The target is haloacid dehalogenase type II from Staphylococcus.

Target sequence: KAIIFDVYGTLFDMSSLKKGMTQFDDEQATSISKLWRKSQLNHMFLKQIMQRYISFDELTKEALRYTMDEHKIQYDREDINRLFDAFLNLEYFYEVPKILAQLNNMNIDVGILSNGNDNMLRPLIDNSELGENINTVMSVNEIKQYKPSPASYALILKYHHLKREEILFV

Starting minibinder sequence: SPPRIRTVRLPNNPRVRQLVEQIRAMPLDPEIGEIIIETDDDGNVIITIIIPEGNPQAPLYDELYRVIRENYS

A model of the two together, with the target as the first chain:
Amino acid sequence: KAIIFDVYGTLFDMSSLKKGMTQFDDEQATSISKLWRKSQLNHMFLKQIMQRYISFDELTKEALRYTMDEHKIQYDREDINRLFDAFLNLEYFYEVPKILAQLNNMNIDVGILSNGNDNMLRPLIDNSELGENINTVMSVNEIKQYKPSPASYALILKYHHLKREEILFV
Amino acid sequence: SPPRIRTVRLPNNPRVRQLVEQIRAMPLDPEIGEIIIETDDDGNVIITIIIPEGNPQAPLYDELYRVIRENYS
């Protein structure tokens, strides 16, 4: 009855992150973007374990600062904000728009449950124009716990009024 | 320099078991840091945090150690 998608790495191709880092040559942009994403995920897991939630946009900026420090690149606040915009302009996987449209034609509800907060998800979805085929956008920021916490999955039941077995996660 | 190693011994109670489940469910990148979970002869939970030299997230792992020590002992 419903399919719930993750965003980063599922609907959107994380290899496209480096395309927003045009101030660096290709080799450096590749190195920075890879460490940035790895550090972002590690930050997320550690914050969840410590029960010290922060919004994903702030966590992403913390990870970027660590990444720039590791590469010995000097930066200011404006540099961080500019590079952060790369997460707002990721490319979706080629087949995604067609798949989402097909699911809607089959009367299957299409939802998103993401660790990203609204400041990241809204611009990303708007810039990609995928919003027409997405019925519900859910963020763990609403309950202040990252996936796969029980509270994050309970959010789905709040918005869909469906039994757990009627929902497929992707 | 050698990696930094932080060890904490915890009672095997429901809160600690939940912590263990959370750590095991979220595998961390071992190149950045490693968390080892063991049980001693008395049934206590031993958590060892290993931080490689030059880890850009070392302060975060130090904070994790402090949080575990202060809240789960």
């Amino acid at each position: 009855k419903a399919i719930i998608f993750d965003v980063y790495g599922t609907l959107f191709d994380m290899s496209s992150l480096k395309k927003g880092m045009t101030q660096f040559d290709d080799e450096q942009a590749t190195s920075i973007s890879k460490l940035w994403r790895k550090s972002q995920l590690n930050h997320m897991f550690l914050k969840q374990i410590m029960q010290r939630y922060i919004s994903f946009d702030e966590l992403t900026k913390e990870a970027l600062r660590y990444t720039m420090d590791e590469h010995k690149i000097q930066y200011d606040r404006e540099d961080i904000n500019r590079l952060f915009d790369a997460f707002l302009n990721l490319e979706y996987f080629y087949e995604v728009p067609k798949i989402l449209a097909q699911l809607n034609n089959m009367n299957i509800d299409v939802g998103i449950l993401s660790n990203g907060n609204d400041n990241m998800l809204r611009p990303l979805i708007d810039n990609s124009e995928l919003g027409e085929n997405i019925n519900t956008v859910m963020s763990v920021n609403e309950i202040k716990q990252y996936k796969p916490s029980p509270a994050s999955y309970a959010l789905i039941l709040k918005y869909h009024h469906l039994k757990r077995e009627e929902i497929l996660f992707v | 320099s050698p990696p930094r190693i932080r060890t904490v011994r915890l009672p095997n109670n429901p809160r600690v078991r939940q912590l263990v489940e959370q750590i095991r469910a979220m595998p961390l990148d071992p190149e950045i840091g490693e968390i080892i979970i063991e049980t001693d002869d008395d049934g206590n939970v031993i958590i060892t945090i290993i931080i490689p030299e030059g880890n850009p997230q070392a302060p975060l792992y130090d904070e994790l150690y402090r949080v575990i020590r202060e809240n789960y002992s």

Every structure and binding outcome here is a prediction from computation, not a measurement.

Is L28Y/Y61K expected to enhance or reduce the binder's affinity? It is expected to reduce it, so the starting design stays. The binder's loop residue L28 lay against target N42, F45 and L46, while Y61, in its second helix, hydrogen-bonded to N42 and touched L46. The variant cannot be placed reliably on the target, so its contacts offer no explanation.

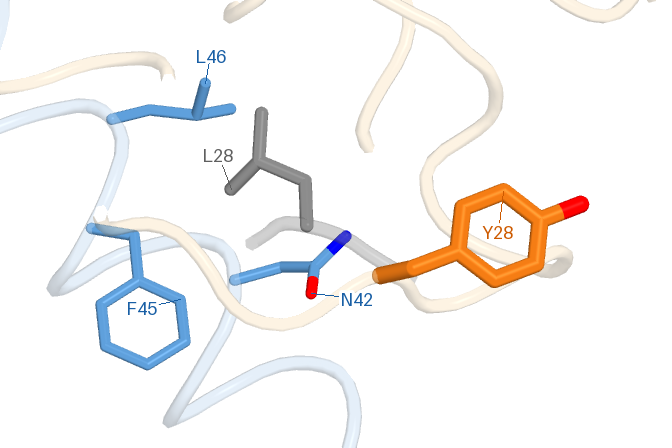
L28Y laid onto the earlier pose near target N42, F45 and L46, with the old side chain gray, the new one orange and target residues blue. Dashes in these pictures mark polar contacts in a single prediction; the text goes by what most predictions agree on, which may be fewer bonds.

Does Q57H/N71R send predicted binding up, down or nowhere? Up, and both changes are kept. In the binder's loop, Q57 hydrogen-bonded to target N42 and H43; histidine bonds to S39 instead and rests its ring against Y66. In the second helix, N71 had no lasting contact, whereas the longer arginine reaches the backbone of target M50, despite the like charge of R52 nearby. Either change could be responsible.

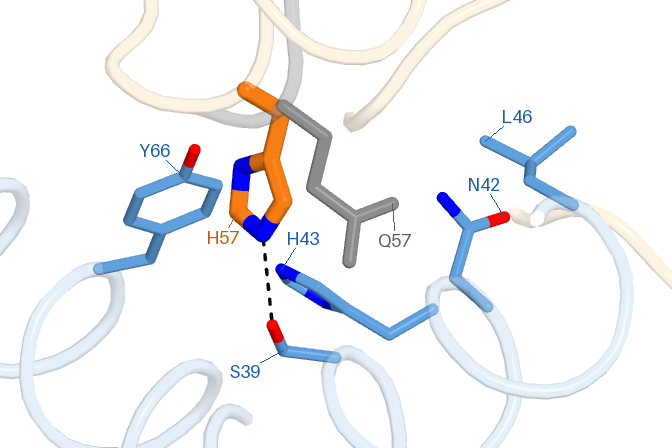
Q57H with target S39, N42, H43, L46 and Y66.

Is E63Y/R71Y predicted to hurt binding? Yes, badly, and it is set aside. Both positions lie in the binder's second helix, where E63 formed a salt bridge with target R52 and R71 bonded to the M50 backbone. Tyrosine has neither glutamate's charge nor arginine's flexible reach, which may matter, but the variant has no trustworthy pose to confirm this.

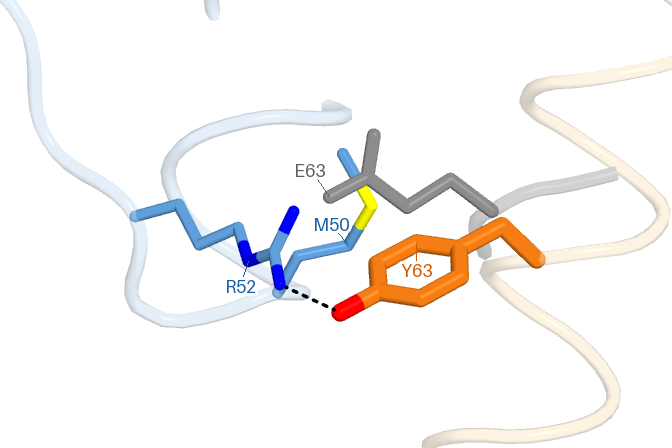
E63Y with target M50 and R52.

Is modelled binding diminished in the L28D/H57L variant? Yes, so neither loop change is kept. Aspartate at binder position 28 loses leucine's contact with target N42. Leucine at 57 touches target H43 and Y66 but cannot make histidine's hydrogen bond to S39, a plausible part of the cost.

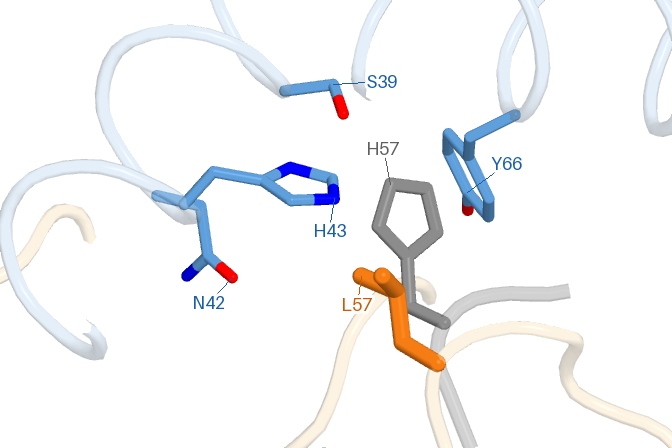
H57L with target S39, N42, H43 and Y66.

Is L28S/N55H a predicted improvement or a regression over the best design so far? Neither; it performs on par and is not adopted. The binder's S28 gives up the contact with target N42, and H55, also in a loop, only grazes target E70, as asparagine did. That leucine contact therefore seems dispensable here.

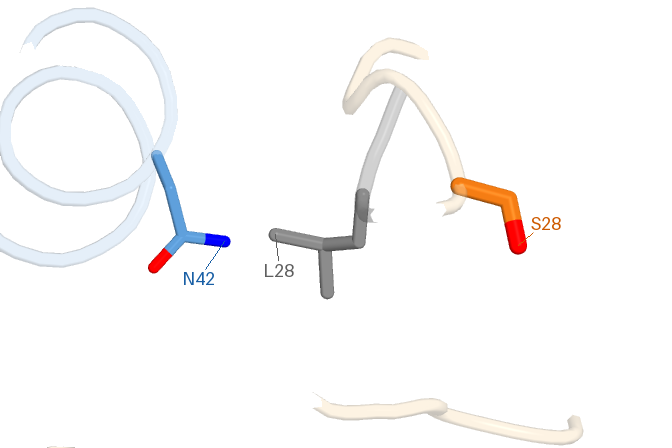
L28S with target N42.

Is N55S/A58R expected to strengthen or weaken binding? It is expected to strengthen it, and both changes carry forward. The binder's N55 brushed target E70, but S55 has no lasting contact, and neither alanine nor arginine at loop position 58 has one. Elsewhere, binder E63 gains a salt bridge with target K47. The benefit may be indirect, since the changed residues' own contacts do not explain it.

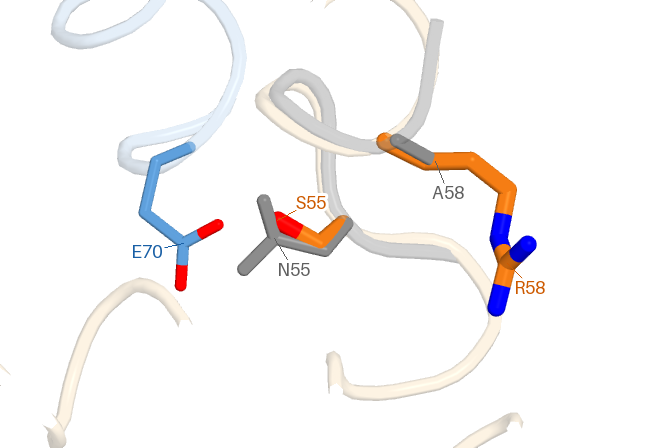
N55S and A58R with target E70.

Up, down or flat: what does L60F/Y61F do to computed binding? Down, sharply, and the pair is discarded. The binder's loop residue L60 sat against target H43 and L46; the bulkier phenylalanine meets N42, F45 and L46 in a shifted pose. F61 lacks the hydroxyl that tyrosine offers for bonding to N42, and it loses steady contact altogether. Extra bulk, the missing bond or both may displace the binder.

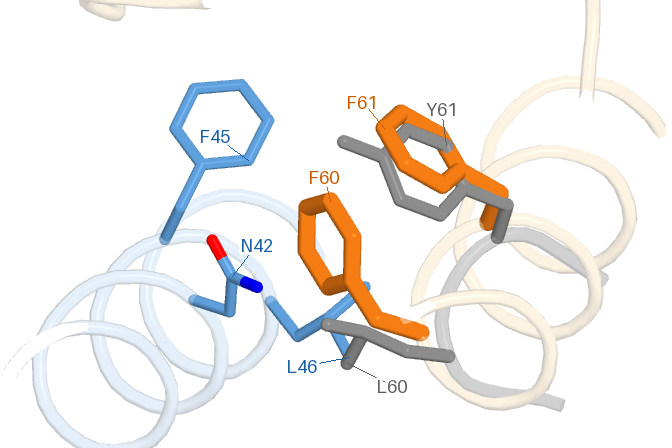
L60F and Y61F with target N42, F45 and L46, the old binder laid onto the new pose.

Would L28M/E63T be expected to harm binding? Yes, and the best design so far stands. Methionine at binder position 28 loses the contact with target N42. Threonine at 63 still touches target M50 but, being short and neutral, forfeits the salt bridges with K47 and R52. Since serine at 28 was tolerated earlier, the lost charge pairing is the likelier cause.

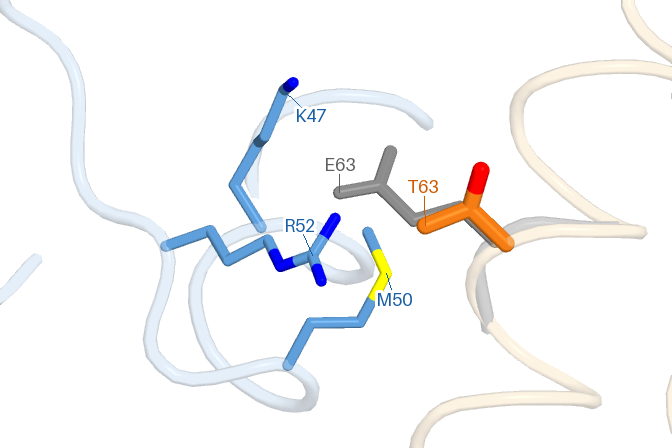
E63T with target K47, M50 and R52.

Does G33A/H57A diminish predicted binding? It does, and is dropped. Binder loop position 33 has no steady target contact with either residue, although neighboring I32 loses its hold on target L35 and K38. Alanine at 57 still touches target Y66 but, like leucine before it, cannot hydrogen-bond to S39. Altered loop shape and the missing bond are both possible causes.

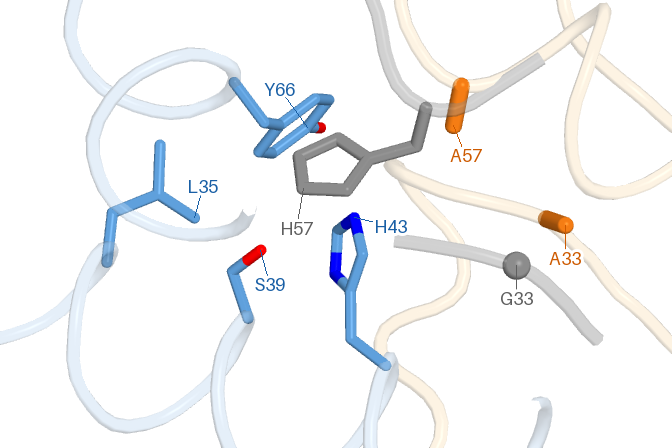
H57A and G33A with target L35, S39, H43 and Y66.

In modelled binding, is G33A/R71N a step forward or back? A step back, so it is not kept. Binder A33 again makes no lasting contact, and N71 loses arginine's faint touch on target Q51. The bridge from binder E63 to target K47 also disappears. G33A has now featured in two setbacks, perhaps because the loop needs glycine's flexibility, but it is never tested alone.

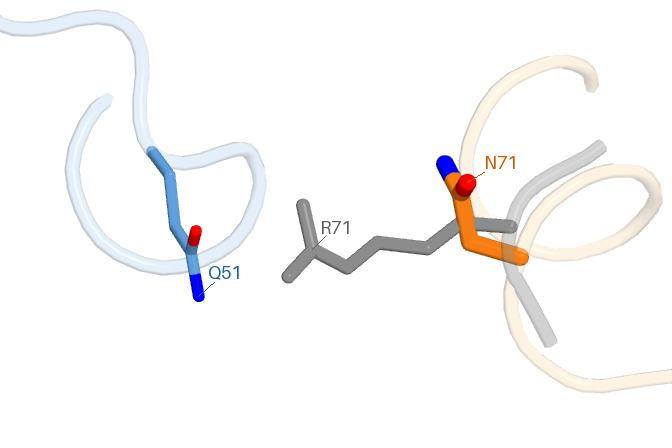
R71N with target Q51.

Should I32M/V67N raise or lower the expected affinity? It should raise it, and this becomes the best design so far. In the binder's loop, I32 touched target L35, K38 and S39; the unbranched methionine lies along K38, S39 and N42. In the second helix, N67 keeps valine's contact with target M50 and adds a hydrogen bond to its backbone, which valine's side chain cannot do. Binder H57 also gains a bond to N42, while D29 loses its salt bridge with K38.

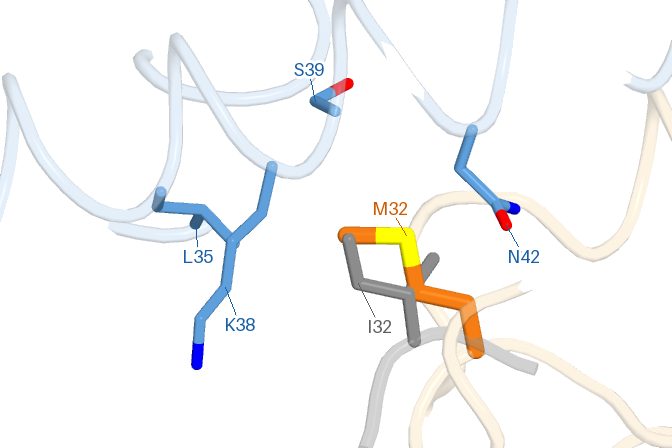
I32M with target L35, K38, S39 and N42.

Which way does predicted binding move with M26R/N67V? Down, by a wide margin, and the variant is set aside. The binder's loop residue M26 covered target F45, Q48 and I49; arginine retains only F45 and hydrogen-bonds to N42, which loses its bonds to binder D29 and H57. Valine at 67 gives up the bond to the target's M50 backbone. This trial cannot divide the blame.

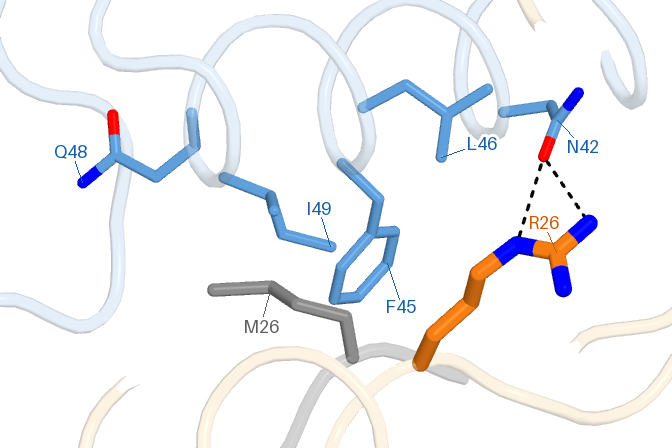
M26R with target N42, F45, L46, Q48 and I49.

Does M26R/L60D hurt binding in the model? No, it helps, and both changes are kept. This time binder R26 lies along target F45, Q48 and I49 and hydrogen-bonds to Q48, using both its long hydrocarbon stem and its polar tip. D60 only skims target L46, where leucine touched H43, L46 and Y66. The surrounding loop finds new partners: binder S55 bonds to target D69, while H57 lets go of S39 and N42. Arginine at 26 is evidently workable, with an effect that seems to depend on the accompanying change.

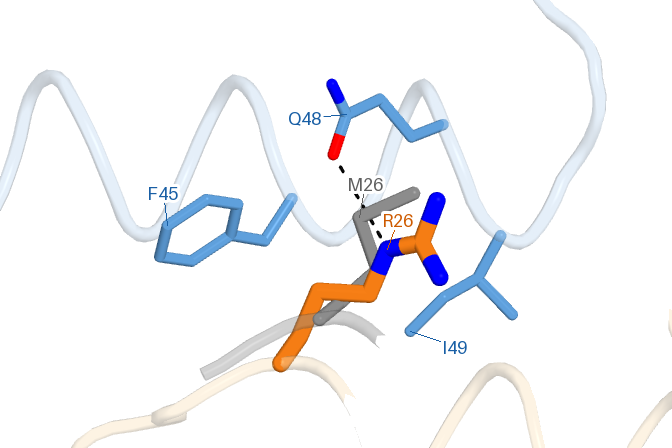
M26R with target F45, Q48 and I49.

Is computed binding weakened by P27F/D60G? Yes, greatly, so both loop changes are dropped. The binder's P27 rested on target F45, but phenylalanine finds no stable contact, and G60 merely grazes L46 and M50. Binder I23, R26 and L28 lose interactions too, which suggests that proline's rigid ring helps hold this stretch in place, though a flexible glycine at 60 could also contribute.

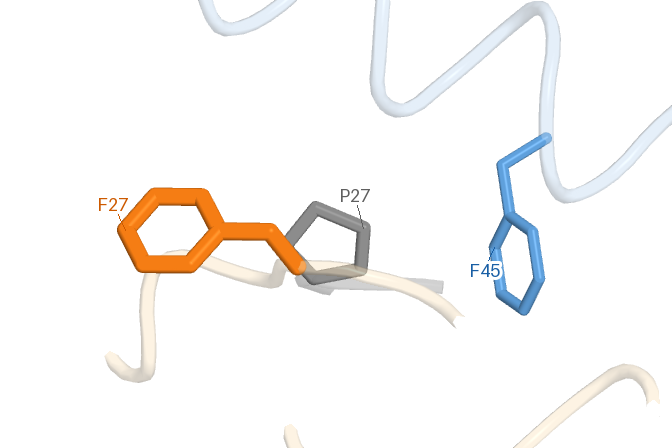
P27F with target F45.

Is E63L/N67V predicted to improve on the best design so far or fall behind it? It falls far behind and is discarded. Binder L63 touches target M50 and R52 but cannot form glutamate's salt bridges with K47 and R52. V67 again keeps the M50 contact without the backbone hydrogen bond. Hydrophobic contact alone appears to be a poor substitute for this helix's polar links.

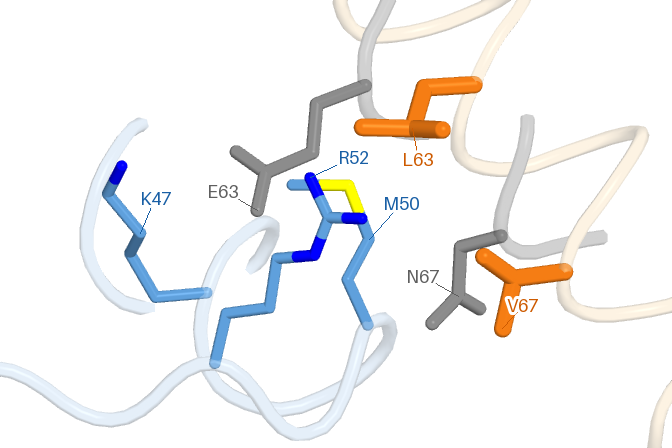
E63L and N67V with target K47, M50 and R52.

Is Q22L/R58Y expected to enhance affinity or reduce it? It is expected to reduce it greatly, and is not kept. In the binder's first helix, L22 makes firmer contact with target I49 than glutamine did. R58, although it made no steady contact when introduced, by now hydrogen-bonds to target Y66 and forms a salt bridge with E70. Tyrosine still rests against Y66 but makes neither bond, a loss that probably outweighs any gain at 22.

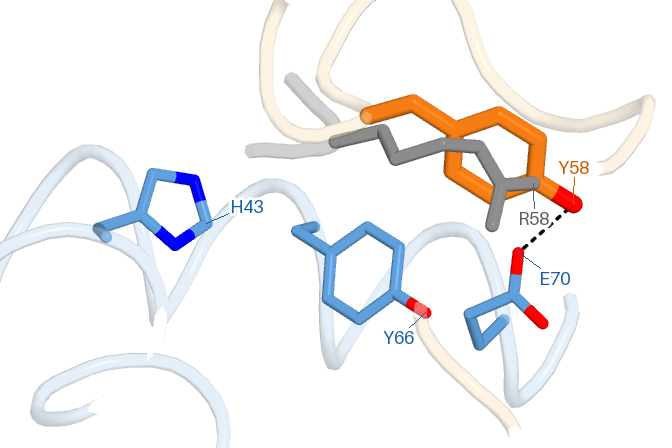
R58Y with target H43, Y66 and E70.

Up, down or flat: where does I23V/N67E leave predicted binding? Flat, so the best design so far stays. The smaller valine preserves the first helix's contact with target I49. Binder E67 trades the bond to the M50 backbone for a salt bridge with target R52, while binder R71 loses its links to I49 and Q51. The new charge pair may offset those losses.

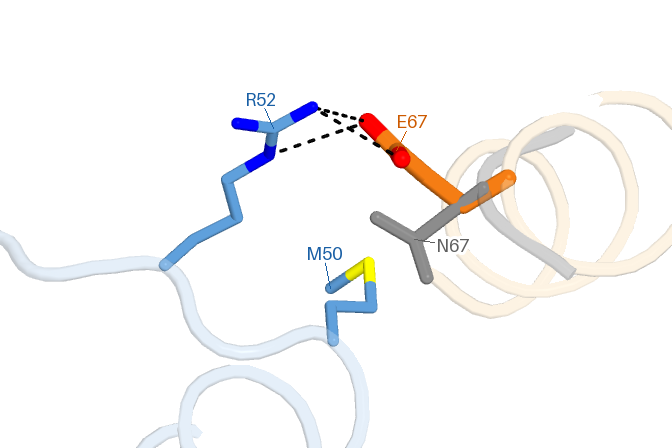
N67E with target M50 and R52.

Is R26L/H57P expected to cost binding strength? Yes, and it is set aside. Binder L26 keeps target F45 and I49 but loses Q48. H57 had been bonding to target E62 and, through its backbone, to H43, while lying against R65 and Y66. Proline, with no polar side chain or backbone NH, only brushes Y66. Both changes remove hydrogen bonds, so either may be at fault.

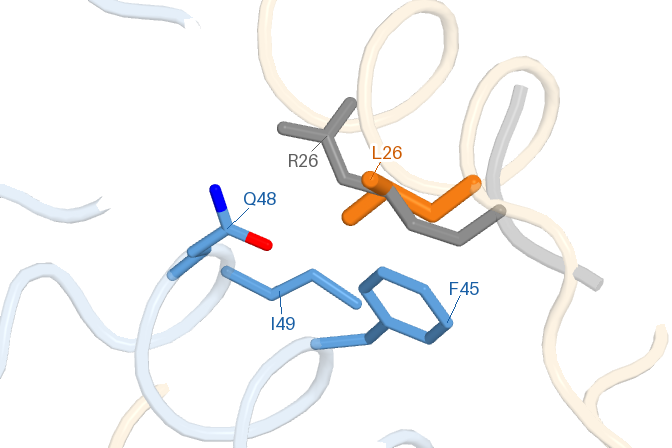
R26L with target F45, Q48 and I49.

The best design overall carries M26R/I32M/N55S/Q57H/A58R/L60D/V67N/N71R and is predicted, with a confidently modelled interface, to bind far better than the start.

Final sequence: SPPRIRTVRLPNNPRVRQLVEQIRARPLDPEMGEIIIETDDDGNVIITIIIPEGSPHRPDYDELYRNIRERYS

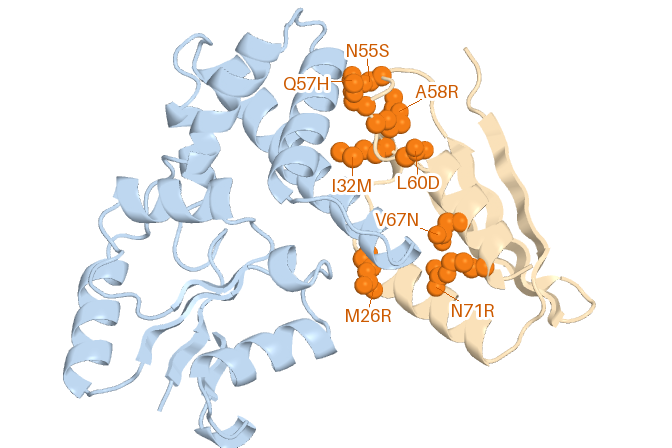
The whole final complex, with the target pale blue, the binder pale orange and side chains that differ from the start as orange spheres.

The predictions favor a binder that covers the target's hydrophobic F45, L46, I49 and M50 and surrounds that patch with polar bonds. Binder I23, P27, L28, P59 and L64 supply nonpolar contact, with valine apparently acceptable at 23. Position 26 suits a long side chain that can span F45 and I49 and bond to Q48. Binder D29 pairs with target K38, M32 lies along K38, S39 and N42, and Y61 bonds to N42.

Near the target's E62, Y66, D69 and E70, the favored binder residues are hydrogen-bond donors: serine at 55, histidine at 57 and arginine at 58. Along the second helix, they are glutamate at 63 for target K47 and R52, a polar residue at 67 (asparagine for the M50 backbone, or glutamate for R52), and arginine at 71 for Q51 and the nearby backbone.

Because changes came in pairs, these preferences remain inferences. The predictions argue against nonpolar residues at 57, removing the charge at 58 or 63, and returning to valine at 67. They also suggest caution over replacing P27, G33 or Y61, or adding bulk at 60.